Researcher: The target is a thioredoxin family protein from an unclassified Salinibacterium, possibly just one domain of it.

Target sequence: MTEQPTPRVRFELFTSAFCGSCHSARIVLGHAASVIPGAVVEEHDVAFDADYAEQHDITSTPTVIVRDAEGKQVFRAEGAPSMEQVLGAAALAIHD

Starting nanobody, numbered sequentially along the chain: QVQLVESGGGLVRTGGSLRLSCAASGSGLRPLYMKWYRQAPGLQREWIATIFRRIPPLYASSVEGRFTGSRENEETVYLYLNNLEPEDTAVYYCEVFDARSQKNYWGQGTQVTVSS

Backbone model:
Amino acid sequence: MTEQPTPRVRFELFTSAFCGSCHSARIVLGHAASVIPGAVVEEHDVAFDADYAEQHDITSTPTVIVRDAEGKQVFRAEGAPSMEQVLGAAALAIHD
Amino acid sequence: QVQLVESGGGLVRTGGSLRLSCAASGSGLRPLYMKWYRQAPGLQREWIATIFRRIPPLYASSVEGRFTGSRENEETVYLYLNNLEPEDTAVYYCEVFDARSQKNYWGQGTQVTVSS
């Protein structure tokens, strides 16, 4: 198994330079990760990670993708998501 | 087409308790969260609680310790109202945010009336 079962929830944050809402998105995801055991935030600058951003059809920043422990996308939002959206998506990602 | 139905409201005396329920229905519905609000006559709608799957609910400070939210299943939540006071008299509303449609949906509300 080459999967990473340690993170229960992965928040992928796609950003760019001089992105007005990206700071707000970082704050919300950082707070969510601090209160959810096993959650991590992975930030991808679309200029530096252009191939990865294109692979996931990133057309605006910020874009947030929430994945479960198997890497399956359970939620995606363009723009800065609300705390409740982030927490609710994390709750969907948590398996029994 | 998503529908929400609140129920369980009614008339109770001060100190009494009620259980409100909210059932969401719709093909392919995936609730991220379900919320409770209330609106007393002449006042703004007030957030009460946000109920998630598998993580603890959030509560407004005005009801913390007296109201308890719980989830029965993916589409149905309860709000237990304990130690009710006349100031809790309001129409109680449920809201769902559906992950599939990424839209908010509201119910029609259920009236709670607390008598002295």
């Amino acid at each position: 198994m080459t999967e990473q079962p340690t993170p229960r929830v992965r928040f992928e944050l796609f950003t760019s330079a001089f992105c007005g809402s990206c700071h707000s998105a970082r704050i919300v995801l950082g707070h969510a990760a601090s209160v959810i055991p096993g959650a991590v935030v992975e930030e991808h600058d679309v200029a530096f990670d252009a191939d990865y951003a294109e692979q996931h059809d990133i057309t605006s920043t910020p874009t947030v993708i929430v994945r479960d422990a198997e890497g399956k996308q359970v939620f995606r939002a363009e723009g800065a998501p609300s705390m409740e959206q982030v927490l609710g998506a994390a709750a969907l990602a948590i398996h029994d | 087409q998503v529908q929400l139905v609140e129920s369980g409201g009614g008339l109770v005396r001060t100190g009494g308790s009620l259980r409100l329920s909210c059932a969401a229905s719709g093909s392919g519905l995936r609730p991220l969260y379900m919320k409770w609000y209330r609106q007393a006559p002449g006042l703004q709608r007030e957030w009460i609680a946000t109920i998630f799957r598998r993580i603890p609910p959030l509560y407004a400070s005005s009801v913390e310790g007296r109201f308890t939210g719980s989830r029965e299943n993916e589409e149905t939540v309860y709000l237990y109202l304990n130690n009710l006071e006349p100031e809790d008299t309001a129409v109680y509303y449920c809201e769902v945010f559906d992950a599939r449609s990424q839209k908010n949906y509201w119910g029609q509300g259920t009236q709670v009336t607390v008598s002295s």

Modeller: All structures and outcomes here come from computed predictions rather than an assay.

Researcher: What does the first step, Y33->I + R54->T in the nanobody, do?

Modeller: The variant is expected to be a much weaker binder, so the start remains the parent. In the parent, Y33 of CDR1 lies against the target's E84 and Q85, and R54 of CDR2 hydrogen-bonds to the backbone of target I94. No reliable pose emerges, and either change could be responsible.

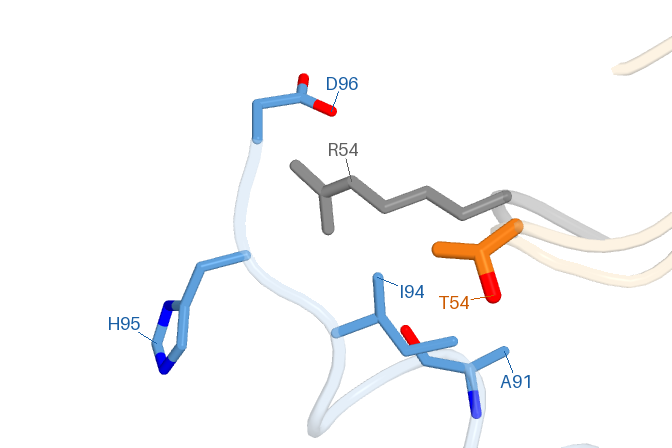
R54->T overlaid on the parent's pose near A91, I94, H95 and D96, with the old side chain gray, the new orange and target residues blue. In every panel, a dashed line is a polar contact in that particular model; the discussion ignores those that don't recur across predictions.

Researcher: And T50->S + F97->Y?

Modeller: It is expected to bind about equally well, and the parent stays. In CDR2, the smaller serine keeps threonine's hydrogen bond to target E84 but not its packing. In CDR3, Y97 only grazes target Q85, which phenylalanine rested against.

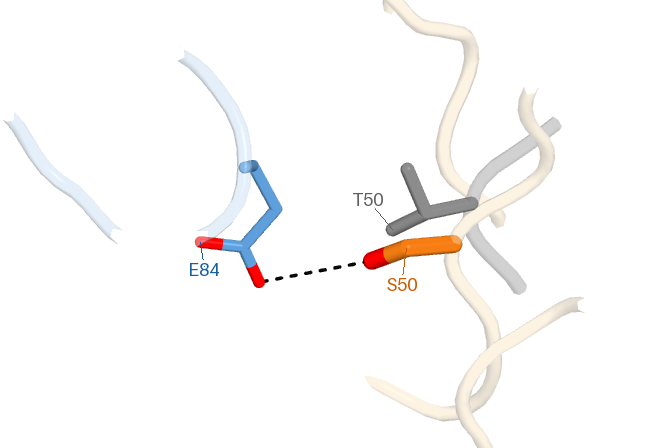
T50->S beside target E84.

Researcher: What about Y33->K + F52->N?

Modeller: Expect a far weaker binder, with no dependable pose. F52 in CDR2 covers the target's E84, L87 and G88. Replacing two rings with polar side chains probably removes much of the packing against this helix.

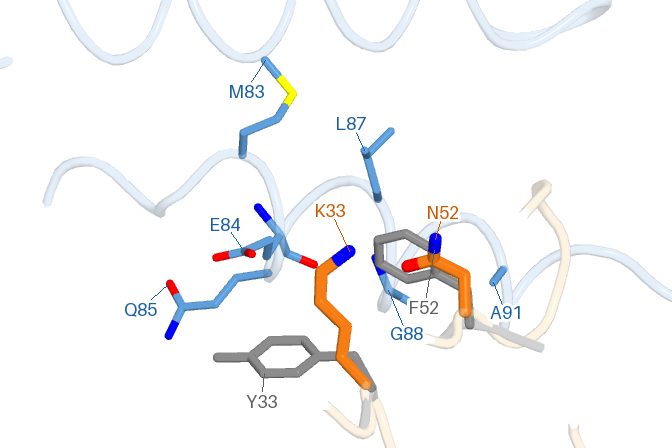
Y33->K + F52->N overlaid on the parent's pose near target E84, Q85, L87 and G88.

Researcher: How does P31->V + F97->Q fare?

Modeller: This is expected to be a much stronger binder and becomes the parent. Q97 hydrogen-bonds to target Q85 where phenylalanine only packed, plausibly a better match for an amide. V31 in CDR1, like proline, merely brushes target L92. The binder's I55 gains packing on target I36 and A90, and its Q102 on target F75, while its L32 leaves target L92. Neither change can be credited alone.

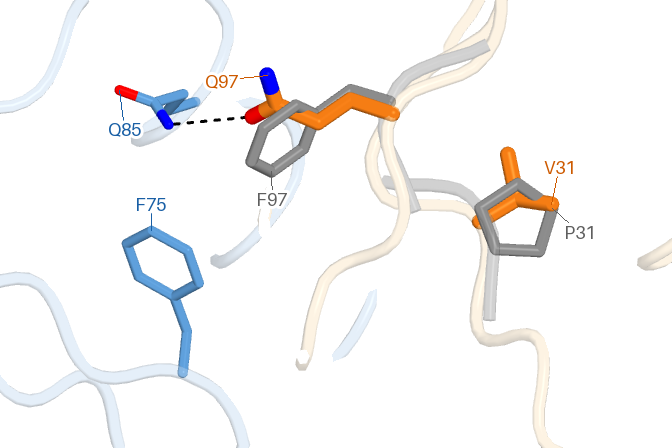
P31->V + F97->Q with target F75 and Q85.

Researcher: From there, F52->M + L58->H?

Modeller: The prediction is a much weaker binder. Methionine still reaches the target's L87 and G88 but not E84, perhaps for want of a broad ring. H58 in CDR2 loses leucine's faint contact with target E84 and L87, and the binder's I55 loses part of its packing.

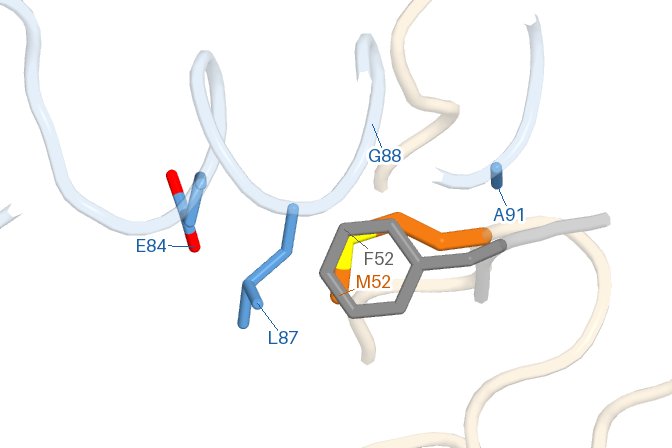
F52->M near target E84, L87, G88 and A91.

Researcher: What happens with F52->Y + Q102->D?

Modeller: That should be a far weaker binder too. Y52 misses target E84, so a ring alone seems insufficient. Q102 in CDR3 packs on target F75 and hydrogen-bonds to the backbone of target R76; aspartate, shorter and unable to donate a hydrogen bond, does neither. The binder's Q97 also loses its hydrogen bond.

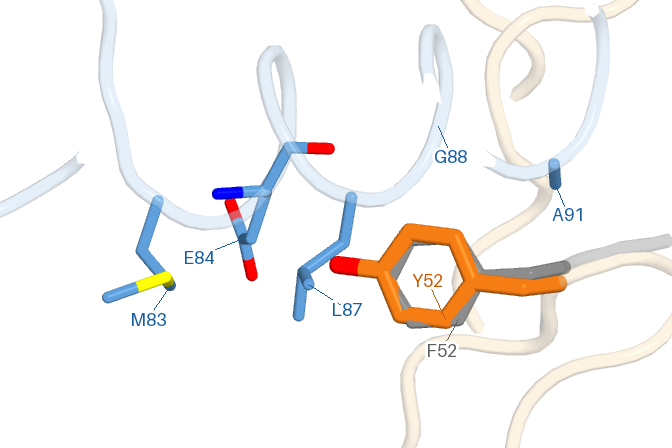
F52->Y near target E84, L87 and G88.

Researcher: And Y33->R + L58->A?

Modeller: A much weaker binder is expected, without a credible pose. Arginine might seem suited to target E84, but the binder's K35 already pairs with that charge in the parent. Losing tyrosine's packing may matter more, though alanine also shortens position 58.

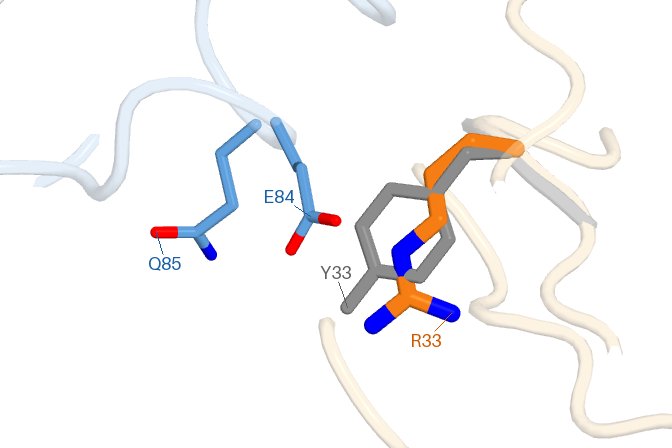
Y33->R overlaid on the parent's pose beside target E84 and Q85.

Researcher: What comes of L32->F + L58->M?

Modeller: It is predicted to be a far weaker binder. In CDR1, L32 fits against the target's F75, Q85, G88 and A89. Phenylalanine trades Q85 for target L92, and its bulk may disturb neighbours: the binder's Q97 loses its hydrogen bond and Q102 its packing. M58 stays marginal.

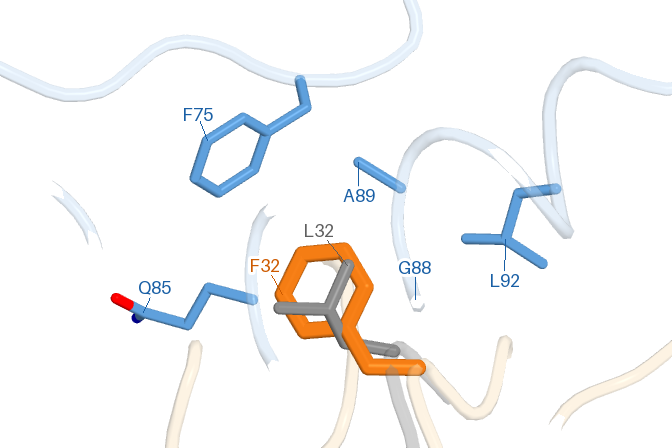
L32->F among target F75, Q85, G88, A89 and L92.

Researcher: How about R100->N + N104->S?

Modeller: The result is expected to be a stronger binder, and it is the new parent. Neither CDR3 position touches the target steadily, before or after. The binder's R30 gains a hydrogen bond to the backbone of target V74, but the contacts don't reveal why.

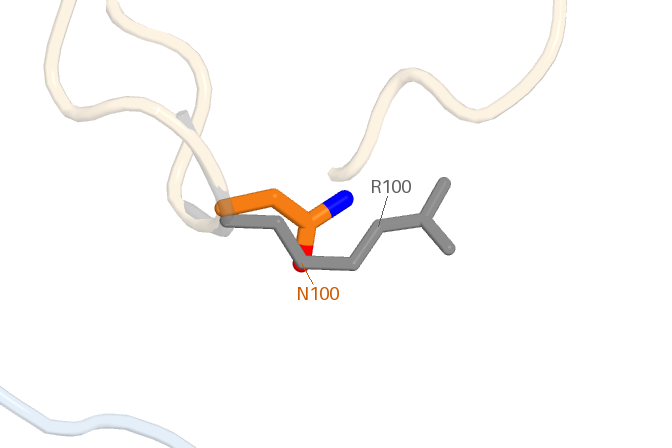
R100->N, with no target residue close enough to draw.

Researcher: Next, L32->I + Y33->R?

Modeller: Expect a much weaker binder, with no reliable pose. Both parent residues pack on target Q85. Isoleucine branches nearer the backbone and may fit differently, but R33 has already accompanied one lost pose and could explain this one.

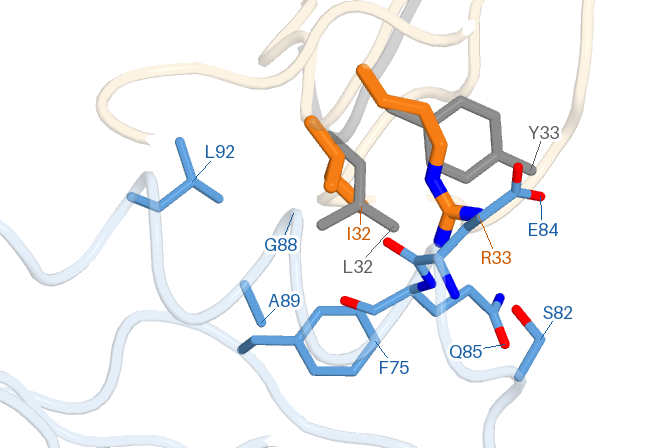
L32->I + Y33->R overlaid on the parent's pose near target F75, E84, Q85 and G88.

Researcher: And Y33->H + Q102->V?

Modeller: This should be a far weaker binder. Histidine's smaller ring keeps target E84 but loses Q85. Valine cannot make glutamine's hydrogen bond to target R76 and only skims target F75.

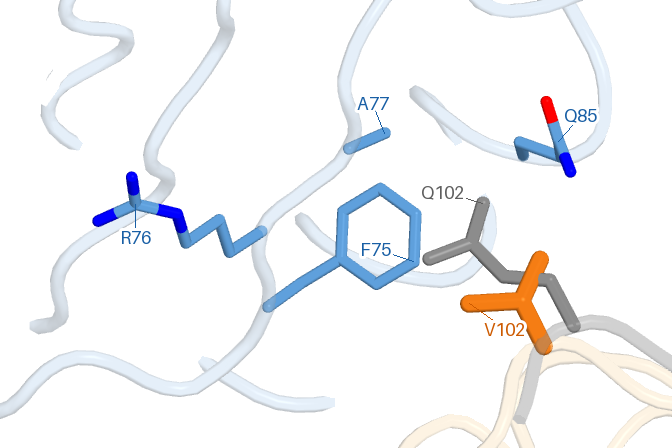
Q102->V near target F75, R76 and Q85.

Researcher: What does Y33->W + I55->N do?

Modeller: It gives what is expected to be a much weaker binder, with no convincing pose. I55 in CDR2 sits on the target's I36, L87, A90, A91 and I94, a nonpolar patch that probably suits asparagine poorly. Tryptophan may also be too large at 33.

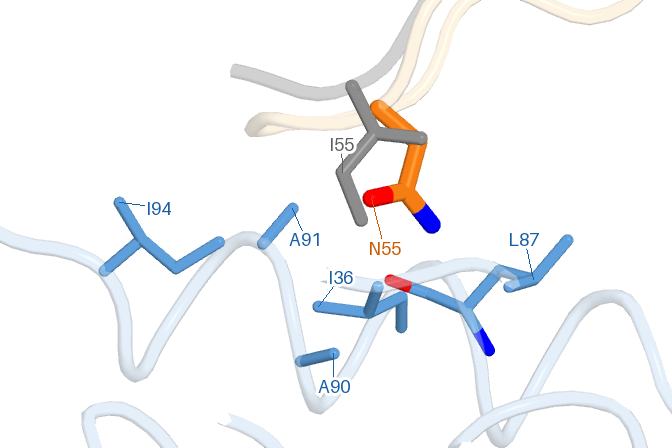
I55->N overlaid on the parent's pose among target I36, L87, A90, A91 and I94.

Researcher: Then R30->E + L58->Y?

Modeller: A far weaker binder is predicted, again lacking a dependable pose. Glutamate reverses the charge at 30 in CDR1, and its side chain cannot donate a hydrogen bond to the backbone of target V74. Tyrosine may also crowd the interface edge at 58.

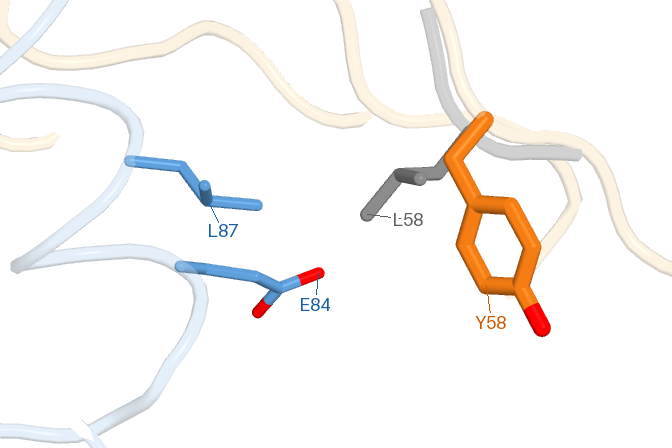
L58->Y overlaid on the parent's pose near target E84 and L87.

Researcher: How does Y33->L + F52->I compare?

Modeller: It is expected to be a weaker binder, though by less than the other losses. Leucine preserves tyrosine's contacts with target E84 and Q85. I52 keeps target L87 and G88 but misses E84, and the binder's I55 slips off target A90 and A91.

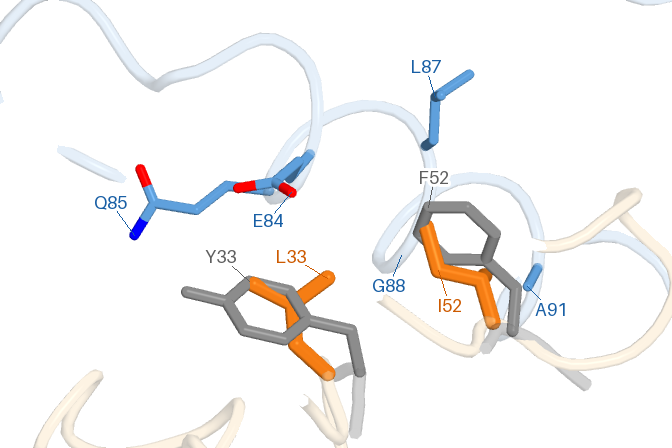
Y33->L + F52->I against target E84, Q85, L87 and G88.

Researcher: And I55->V + Q97->L?

Modeller: That is expected to be a much weaker binder. Valine, one carbon smaller, holds target L87 and A91 but loses I36, A90 and I94. Leucine gives up the hydrogen bond to target Q85 and makes no steady contact instead.

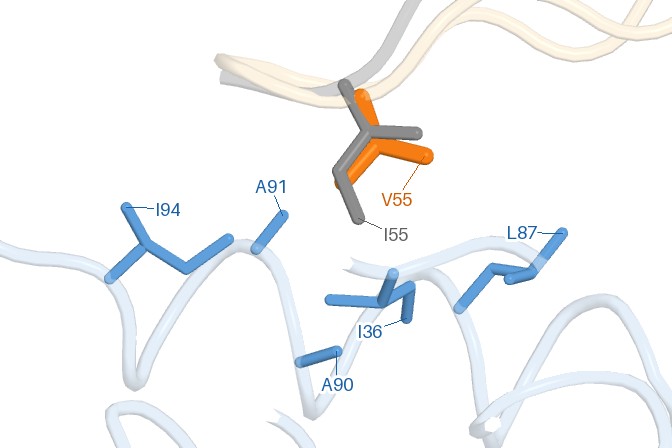
I55->V near target I36, L87, A90, A91 and I94.

Researcher: What about Y33->F + R54->S?

Modeller: It should be about as strong a binder as the parent, which stays. F33 keeps both of tyrosine's contacts, suggesting the hydroxyl is dispensable. Serine gives up arginine's contacts with target I94, H95 and D96, including a salt bridge to D96, but hydrogen-bonds to the backbone of target A91. The binder's R53 gains packing on target H95, possibly compensating.

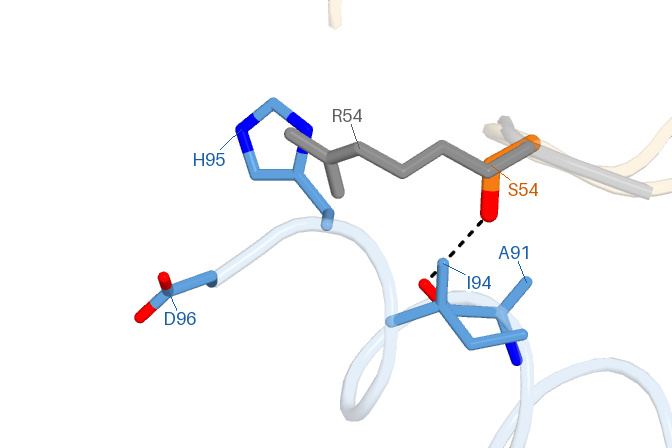
R54->S near target A91, I94, H95 and D96.

Researcher: And L32->P + R53->H?

Modeller: The expectation is a far weaker binder. Proline touches target G88 and L92 but abandons F75, Q85 and A89. It may reshape CDR1, since the binder's R30 loses its hydrogen bond and both Y33 and Q97 lose target Q85. H53 in CDR2, like arginine, only grazes target A91.

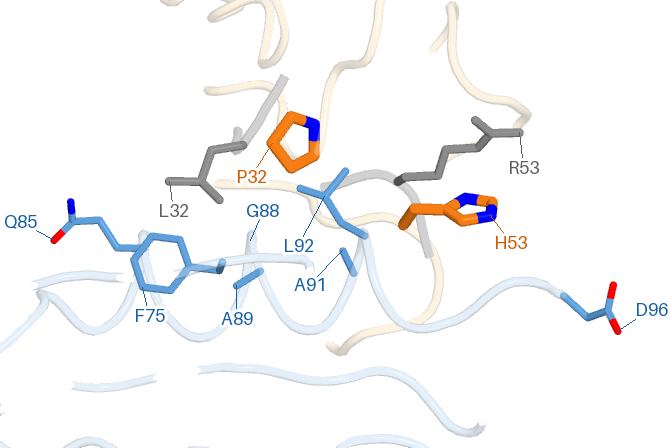
L32->P + R53->H near target F75, Q85, G88, A91 and L92.

Researcher: What does Y33->S + F52->D give?

Modeller: A much weaker binder is expected, with no trustworthy pose. Both rings that pack on target E84 are gone, and aspartate would likely put a negative charge beside that glutamate.

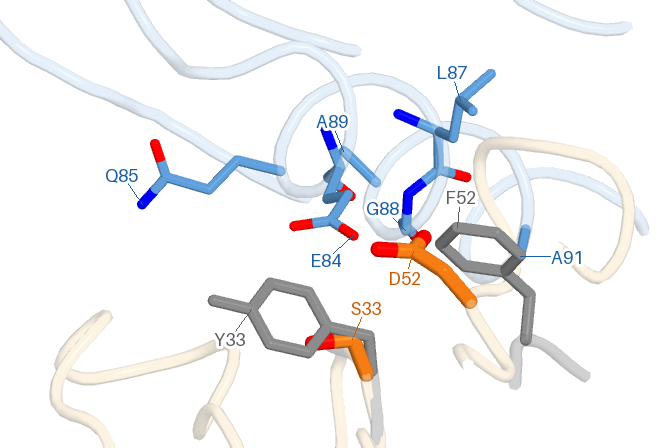
Y33->S + F52->D overlaid on the parent's pose near target E84, Q85, L87 and G88.

Researcher: Which design is best overall?

Modeller: The one carrying P31->V + F97->Q + R100->N + N104->S. It is expected to be a much stronger binder than the start, and its interface is confidently predicted.

Final sequence: QVQLVESGGGLVRTGGSLRLSCAASGSGLRVLYMKWYRQAPGLQREWIATIFRRIPPLYASSVEGRFTGSRENEETVYLYLNNLEPEDTAVYYCEVQDANSQKSYWGQGTQVTVSS

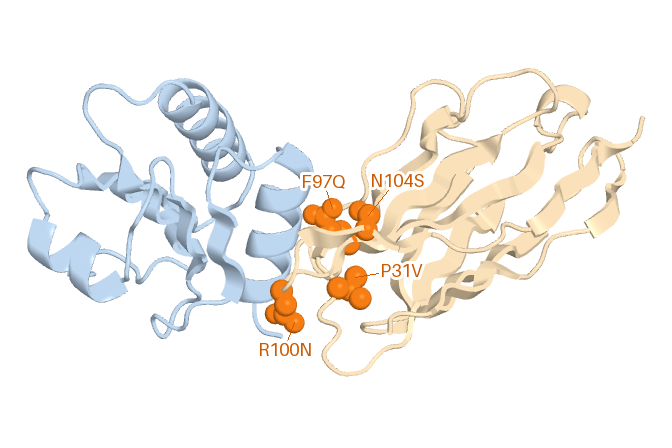
The final complex, target pale blue and binder pale orange, with side chains that differ from the start as orange spheres.

Researcher: What does this target want from a binder?

Modeller: The predictions favor well-fitted nonpolar side chains along the target helix from E84 to L92. On the binder, that means leucine at 32, tyrosine or phenylalanine at 33, phenylalanine at 52, and isoleucine at 55 to fill the patch around target I36 and L87.

They also favor polar partners around that core: K35 and a hydroxyl at 50 for target E84, Q97 for target Q85, and R30 and Q102 for the backbone of target V74 and R76. Serine appears tolerated at 54.

Avoid charged or small polar residues at 33 and 52, a shorter side chain at 55, and losing the glutamines at 97 and 102. Every step replacing L32, F52 or even the peripheral L58 is predicted to weaken binding. Since all changes come in pairs, these single-position preferences remain inferences.